Study questions: redesigning a small binder against THEM4

The target is the acyl-coenzyme A thioesterase THEM4.

Target sequence: MESDEHRSRIESEAPQPRAVPASSVEPVPSQTVLEAVRAVEHPRCFVCNPENPDGLKLRFRVQADGSVVAFFPCRSVYQSYPATLHGGITSALLDAAMTNALFSIGIVAVTAELSVRFVAPVSLDRGAVVVGTIEKTSSHPLYYVRAELQQDRKTLARASAKFLVRDAV
Starting binder sequence: NIPPEVQAVIDDEVKKLIKKFKVKNVKREPPAFRFQNKDGKSYTLVAIILDAKDKGSGDRVRVASVLLLDADNKILRSREHISKLQ

In silico complex, binder last:
């Protein structure tokens, strides 16, 4: 991790809170919130925690548009058909992207329903980008989240899911 | 800007984490907080990340803490995790 005194990656500050009910403040994704919640709730996650020596070690980063993004190197050990990424691995990456999108706003939830559409084969000869985005944040205790897996800026798989909130921390 | 009451809770928590995990050379990231409303009750979520060294081994470590505060800024729940960096 680079300098802790660096210019805030949270865009200098979260939305300026006022002395108003929390319901009037829109949740803003935060890299600090994502990393802290992931560390305490997923201390050995197969997909997103580097402390799992047998895991995929994805690192999700909050983007300016509020989505979360990770890079997956697509190694041959993950193949299904020759040169093709296993659909189960694709599904795990998409689920993790959606879960980490929720972590970025401090929400801990379990997947209640996951739908994956496999648009085209994912090649193992180059990396993939996995993107997670929260569609709705006002439907407590359900959150609607979506994700995409992309290569060369083309969507090769997409997911949508309903997540049921668990007690946070 | 973090409200002073929440900043005081953060400062106290950092002291507790340093003592609990026996770390030195602490560099903290800017803490994050957000107000939330759940079932008609107001809460504050606080996220803290410290980059530090283990006092005994000198290993680089990261301490994460997530706090849930009630409307009076009392800690309702907390979870912590320490991990090696590299």
């Amino acid at each position: 991790m680079e300098s802790d005194e660096h210019r805030s990656r949270i865009e200098s500050e979260a939305p300026q809170p006022r002395a108003v009910p929390a319901s009037s403040v829109e949740p803003v994704p935060s890299q600090t919130v994502l990393e802290a919640v992931r560390a305490v709730e997923h201390p050995r996650c197969f997909v997103c925690n580097p402390e799992n020596p047998d895991g995929l070690k994805l690192r999700f980063r909050v983007q300016a548009d509020g989505s979360v993004v990770a890079f997956f190197p697509c190694r041959s050990v993950y193949q299904s058909y020759p040169a093709t990424l296993h659909g189960g691995i694709t599904s795990a990456l998409l689920d993790a992207a959606m879960t980490n999108a929720l972590f970025s706003i401090g929400i801990v939830a379990v997947t209640a329903e996951l739908s994956v559409r496999f648009v085209a084969p994912v090649s193992l000869d180059r990396g993939a980008v996995v993107v997670g985005t929260i569609e709705k944040t006002s439907s407590h205790p359900l959150y609607y989240v979506r994700a995409e897996l992309q290569q060369d800026r083309k969507t090769l798989a997409r997911a949508s899911a309903k997540f049921l909130v668990r007690d946070a921390v | 800007n973090i409200p002073p009451e929440v900043q005081a809770v953060i400062d106290d928590e950092v002291k507790k984490l340093i003592k609990k995990f026996k770390v030195k050379n602490v560099k903290r990231e800017p803490p994050a907080f957000r107000f939330q409303n759940k079932d008609g009750k107001s809460y504050t979520l606080v996220a803290i990340i410290l980059d530090a060294k283990d006092k005994g081994s000198g290993d680089r470590v990261r301490v994460a803490s997530v706090l849930l505060l009630d409307a009076d800024n009392k800690i309702l729940r907390s979870r912590e995790h320490i991990s090696k960096l590299q």

Every structure and binding effect described here is computed, not measured, and may be wrong.

1. Q: In the starting binder, V66 on strand 3 rests against target residues A36, V37, V40 and V169. What does the mutation V66F do?
A: It is predicted to be severely damaging, and the parent stays as it was. The model no longer finds a reliable placement for the variant, so there are no new contacts to read. A likely reason is size: phenylalanine is much bulkier than valine, and the space among these residues may not admit it.

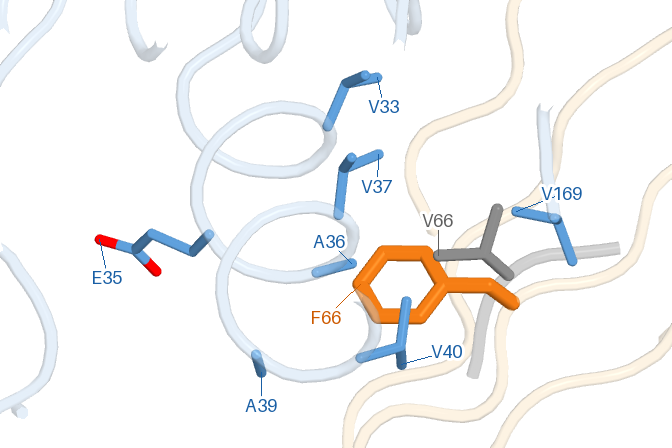
Close-up of V66F laid onto the earlier design's pose, with the old side chain gray, the new one orange and target residues including A36, V37, V40 and V169 blue. In every panel, a dashed line is a polar contact in that particular model; the description keeps to bonds found in a majority of the models.

2. Q: Q36 on the binder's strand 1 makes only marginal contact with target A22. What follows from Q36R?
A: Predicted affinity hardly moves, and the mutation is not kept. The binder settles slightly differently, and R36 now grazes target G106 and I107. The side chain has only a light touch before and after, which probably explains the small effect.

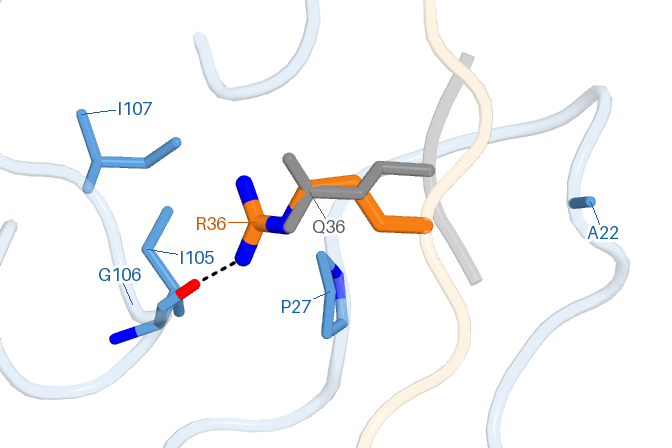
Close-up of Q36R with target residues A22, P27, I105, G106 and I107.

3. Q: Two mutations come together, P31A on strand 1 and K38H in a loop. In the parent, P31 has no lasting contact with the target, and K38 only brushes target H140. How does the P31A/K38H variant fare?
A: The modelled interaction gets stronger, and this variant becomes the parent. A31 now sits against target T32, while H38 both hydrogen-bonds to and rests on target H140. The pose shifts, and binder I49 lets go of T32. The new contacts probably help, but this trial cannot say which mutation matters more.

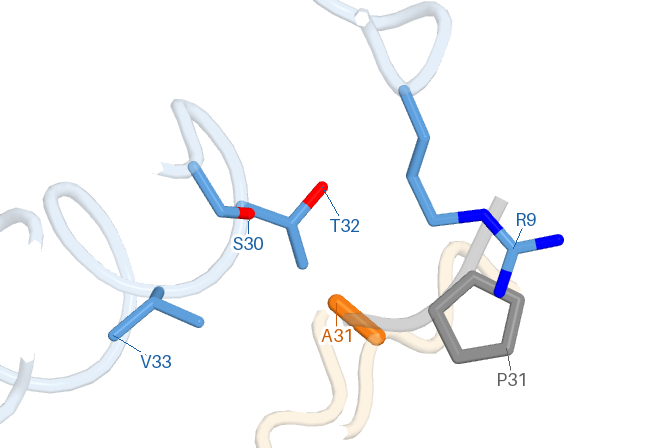
Close-up of P31A with target residues R9, S30, T32 and V33.

4. Q: On strand 4, the side chain of R77 hydrogen-bonds to the backbone of target A168, and K84 lies loosely near target E51. What happens with R77K/K84Y?
A: The pair is tolerated, with predicted affinity about level, so the parent is unchanged. K77 gives up the hydrogen bond but forms a salt bridge with target D167 and leans on V169. Y84 finds no lasting partner. One polar link has perhaps simply replaced another.

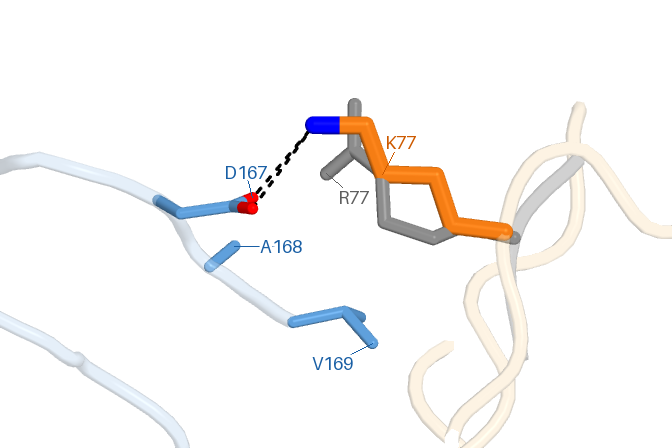
Close-up of R77K with target residues D167, A168 and V169.

5. Q: L45 on strand 2 covers target V33, G106 and V169, while E80 on strand 4 barely reaches target V40. What is the effect of L45R/E80R?
A: The modelled interaction gets weaker, and both mutations are dropped. R45 keeps G106, adding a hydrogen bond to its backbone, but loses V33 and V169. R80 is as marginal as E80 was. Contacts nearby are reshuffled, with some gained and some lost. Putting a charged side chain where a greasy one met two valines may be the cost, though the variant does not isolate it.

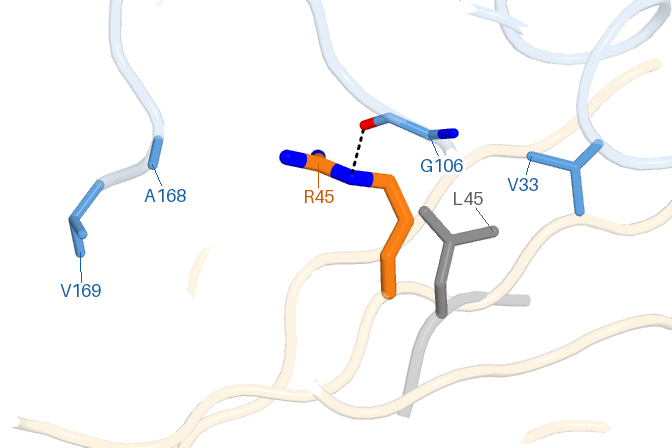
Close-up of L45R with target residues V33, G106, A168 and V169.

6. Q: Three mutations are combined: Q36R, Y43R and R79K. In the parent, residue 36 pairs backbone to backbone with target V25, Y43 on strand 2 touches nothing steadily, and R79 on strand 4 rests on V40 and E41, with salt bridges to E41 and D167. Where does predicted affinity go?
A: It rises, and all three mutations are carried forward. R36 now lies on target S23, R43 still has no steady partner, and K79 keeps V40 and the E41 salt bridge but loses the one to D167. Elsewhere, binder V66 regains V169 and H81 reaches E51. These contacts do not clearly explain the gain, nor can it be assigned to one mutation; Q36R alone made little difference in an earlier parent.

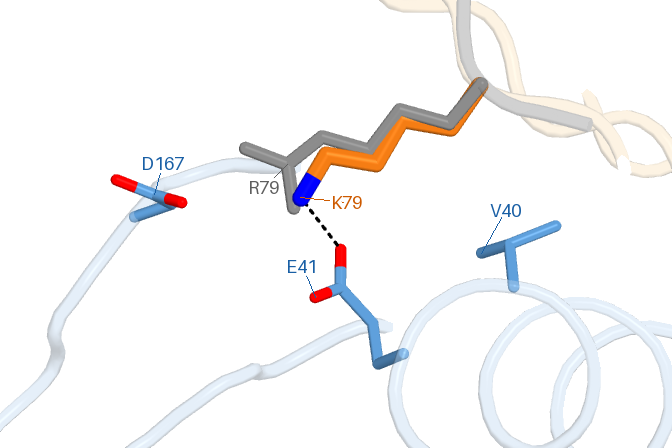
Close-up of R79K with target residues V40, E41 and D167.

7. Q: R36 in the new parent lies against target S23. What if its charge is reversed, with R36D?
A: The change is tolerated: predicted affinity is essentially flat, and R36 stays. D36 has no lasting contact, the pose shifts, R77 loses its hydrogen bond to A168, and H81 loses E51. Since even a reversed charge matters little, the side chain at 36 probably contributes little.

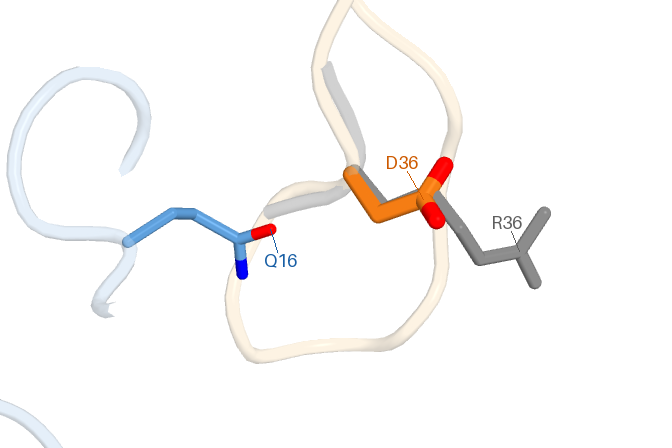
Close-up of R36D, with the old binder laid onto the new pose, and target residue Q16.

8. Q: A47 on strand 2 sits on target T32 and V33, and V66 on strand 3 fits against A36, V37, V40 and V169. What does A47E/V66A do?
A: This variant is predicted to be badly damaging and is discarded. No trustworthy pose emerges, so new contacts cannot be described. The pair puts a charged, larger side chain at 47 and trims a greasy one at 66; either could hurt, and the trial does not separate them.

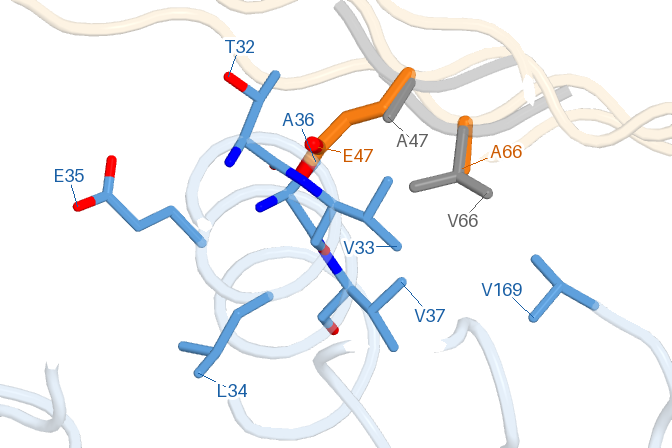
Close-up of A47E and V66A laid onto the earlier design's pose, with target residues including T32, V33, A36, V37 and V169.

9. Q: H38, in the binder's loop, rests on target H140. Does H38K, which restores the original lysine, matter?
A: Barely, by prediction, and histidine is retained. K38 also rests on H140, although R77 loses its hydrogen bond to A168. Both side chains can cover the same target residue, which fits the flat result.

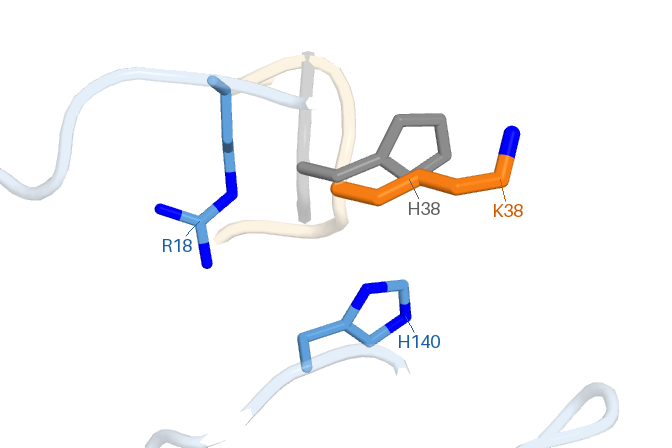
Close-up of H38K, with the old binder laid onto the new pose, and target residues R18 and H140.

10. Q: F33 on strand 1 covers target P27, V33 and I105. On strand 4, E80 barely meets V40, while H81 rests on A39, V40, P43 and E51 and hydrogen-bonds to E51. What is the result of F33Y/E80R/H81F?
A: Predicted affinity falls steeply, and the parent stands. The variant has no dependable pose. Tyrosine brings a polar group to a greasy patch, and phenylalanine cannot make histidine's side-chain hydrogen bond; both are plausible causes, but the three mutations cannot be told apart here.

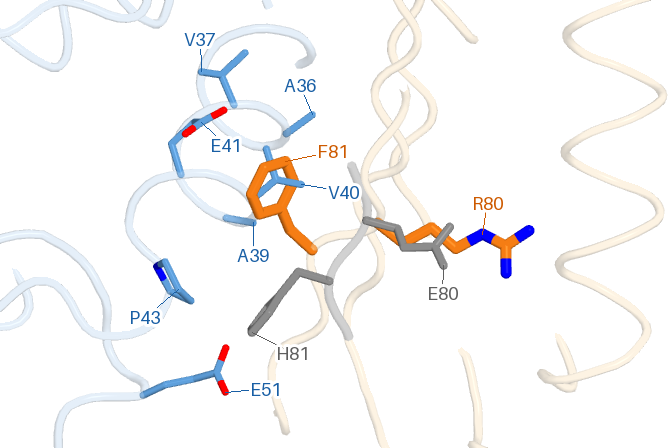
Close-up of H81F and E80R laid onto the earlier design's pose, with target residues including A39, V40, P43 and E51.

11. Q: R62 on strand 3 forms a salt bridge with target E35. What happens when R62Y removes the charge?
A: Little changes in predicted affinity, and R62 remains. Y62 has no steady contact. The pose shifts so that binder L85 meets target P50 and E51, while H81 loses E51. The salt bridge seems to be worth little overall, or its loss is offset elsewhere.

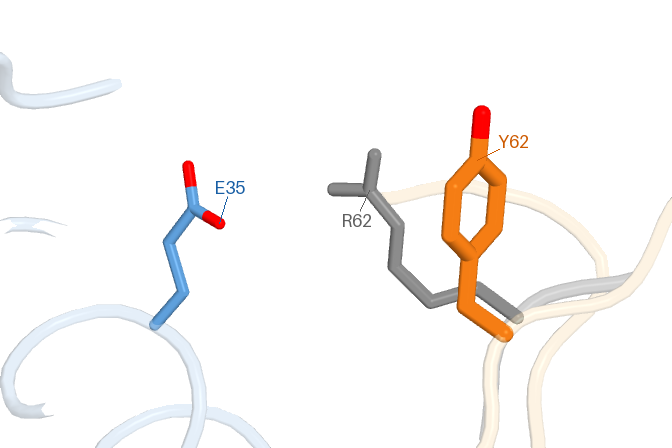
Close-up of R62Y with target residue E35.

12. Q: A47 on strand 2 rests on target T32 and V33. What does A47G, which removes even the methyl group, do?
A: The mutation is predicted to be advantageous and joins the parent. G47 only skims T32, V33 and A36, but after a shift F33 reaches V28, and F35 covers P27 and V169. The costs are the R62 salt bridge to E35, the H81 hydrogen bond to E51, and V66's contact with V169. Less bulk at 47 may let the two phenylalanines settle better.

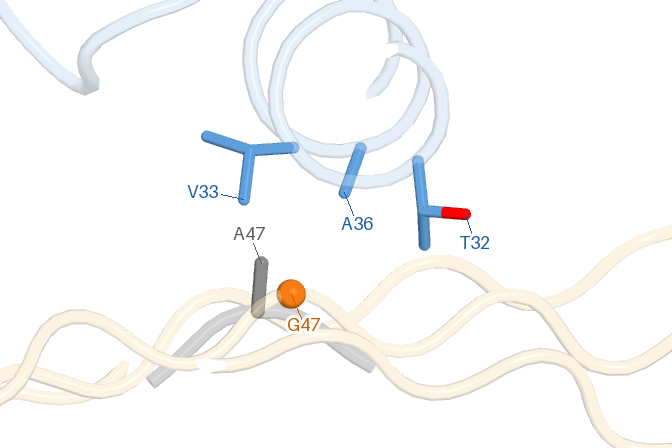
Close-up of A47G with target residues T32, V33 and A36.

13. Q: I49 on strand 2 lies against target E35 and A36. What does the slightly shorter I49V do?
A: It is tolerated, at about the same predicted affinity, and isoleucine stays. V49 keeps A36 but gives up E35. The two side chains are similarly greasy, so a small effect is reasonable.

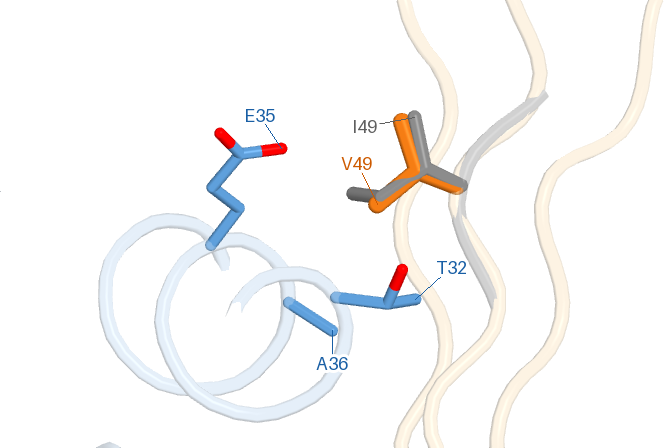
Close-up of I49V with target residues T32, E35 and A36.

14. Q: R43 now rests on target V169, and G47 skims T32, V33 and A36. What follows from R43M/G47A?
A: The modelled interaction gets weaker, and neither mutation is kept. M43 loses V169, while A47 again sits on T32 and V33. The R62 salt bridge to E35 and the H81 hydrogen bond to E51 return, but F33 leaves V28, F35 leaves P27, and residue 36 loses its backbone pairing with V25. The lost strand 1 contacts may outweigh the polar gains, though the two mutations are not separated.

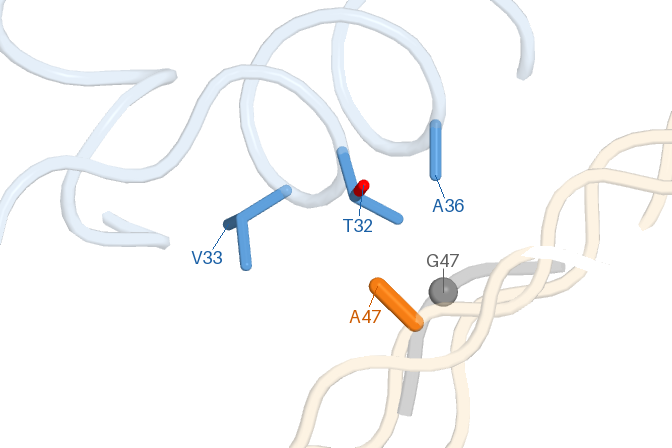
Close-up of G47A with target residues T32, V33 and A36.

15. Q: A31 on strand 1 sits on target T32. Does A31S, a small polar replacement, change anything?
A: Not noticeably: predicted affinity holds level, and alanine stays. S31 keeps T32 and adds a hydrogen bond to target S30. That extra bond perhaps only repays the cost of taking a polar group out of water.

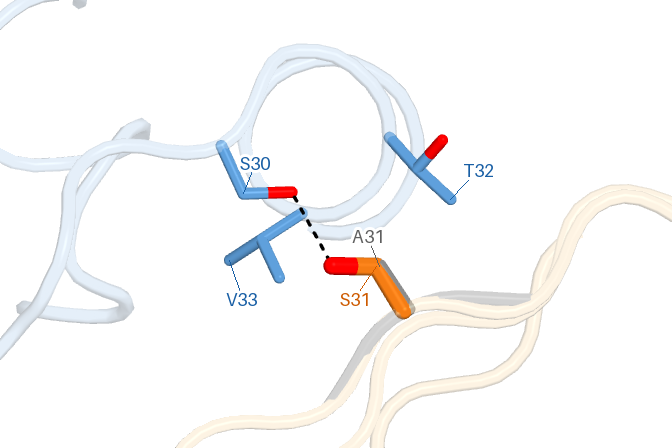
Close-up of A31S with target residues S30, T32 and V33.

16. Q: L45 covers target V33 and G106, and R62 now lies near target R38, a like charge. What does L45F/R62K do?
A: The pair is tolerated without a clear gain, so the parent is unchanged. F45 keeps both contacts and adds V37; K62 is still close to R38. Greasy has replaced greasy and positive has replaced positive, which fits the small effect.

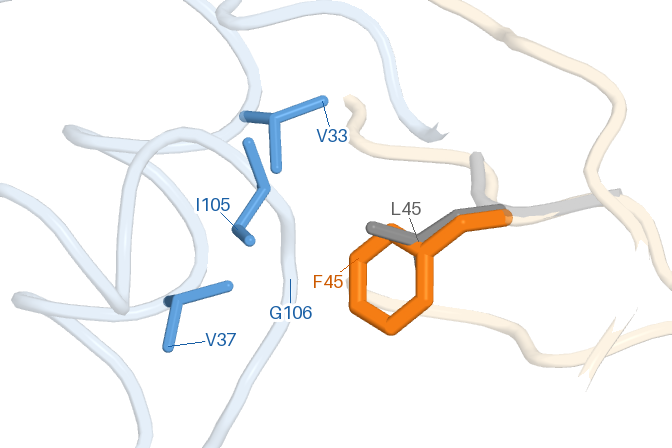
Close-up of L45F with target residues V33, V37, I105 and G106.

17. Q: F33 covers target P27, V28, V33 and I105, I49 lies on E35 and A36, and R77 hydrogen-bonds to the backbone of A168. What happens with F33A/I49P/R77K?
A: The variant is predicted to be severely damaging and is rejected. It has no reliable pose. Losing the large aromatic at 33 or putting proline into a strand at 49 could each be responsible, but the trial cannot divide the blame.

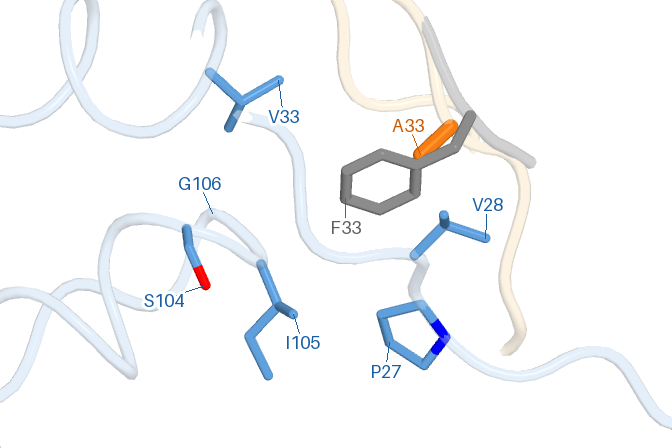
Close-up of F33A laid onto the earlier design's pose, with target residues including P27, V28, V33 and I105.

18. Q: G47 skims target T32, V33 and A36, and R77 holds the backbone of A168 through its side chain. What is the effect of G47S/R77L?
A: Predicted affinity drops sharply, and the parent is kept. Again no convincing pose appears. Leucine cannot make arginine's hydrogen bond, and serine adds bulk and polarity at 47; which matters more remains open.

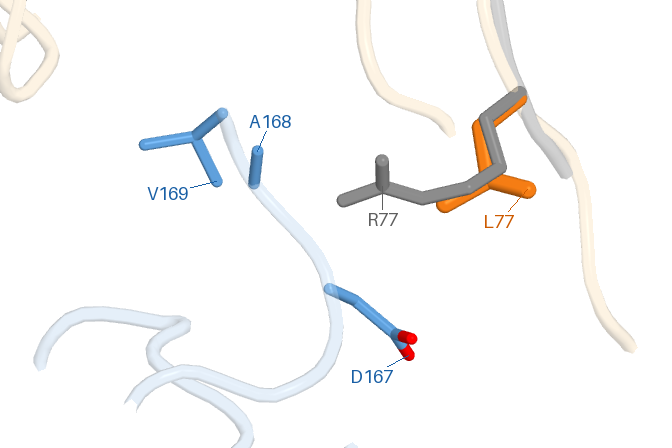
Close-up of R77L laid onto the earlier design's pose, with target residues D167, A168 and V169.

The best design overall is the variant from question 12, carrying P31A, K38H, Q36R, Y43R, R79K and A47G. Its predicted affinity is far above that of the starting binder.

Final binder sequence: NIPPEVQAVIDDEVKKLIKKFKVKNVKREPAAFRFRNHDGKSRTLVGIILDAKDKGSGDRVRVASVLLLDADNKILRSKEHISKLQ

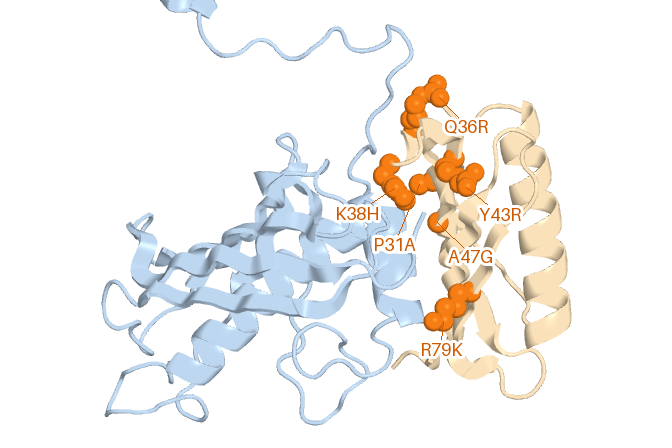
The whole final complex, with the target pale blue, the binder pale orange and the side chains that differ from the start shown as orange spheres.

What does this target want from a binder? The predictions favor a greasy centre facing target V33, A36, V37 and V40. Binder position 66 suits valine; phenylalanine there is strongly disfavored. Position 45 accepts leucine or phenylalanine, while arginine appears only in a weaker pair. Position 49 accepts isoleucine or valine. F33 is best left alone, since both variants that changed it failed, though always alongside other mutations.

Position 47 favors the smallest residue. Glycine improves on alanine, while glutamate and serine appear only in failed combinations. At 31, alanine and serine look equivalent; replacing proline came with a gain shared with K38H.

Around the edge, a positive charge at 79 suits target E41. Position 77 seems to need a polar side chain that can reach the target's 167 to 169 stretch, and H81 is worth keeping, though neither was tested alone. Positions 36, 38 and 62 are forgiving. Above all, avoid extra bulk at 66, and be wary of charge at 45 or 47 and of proline at 49.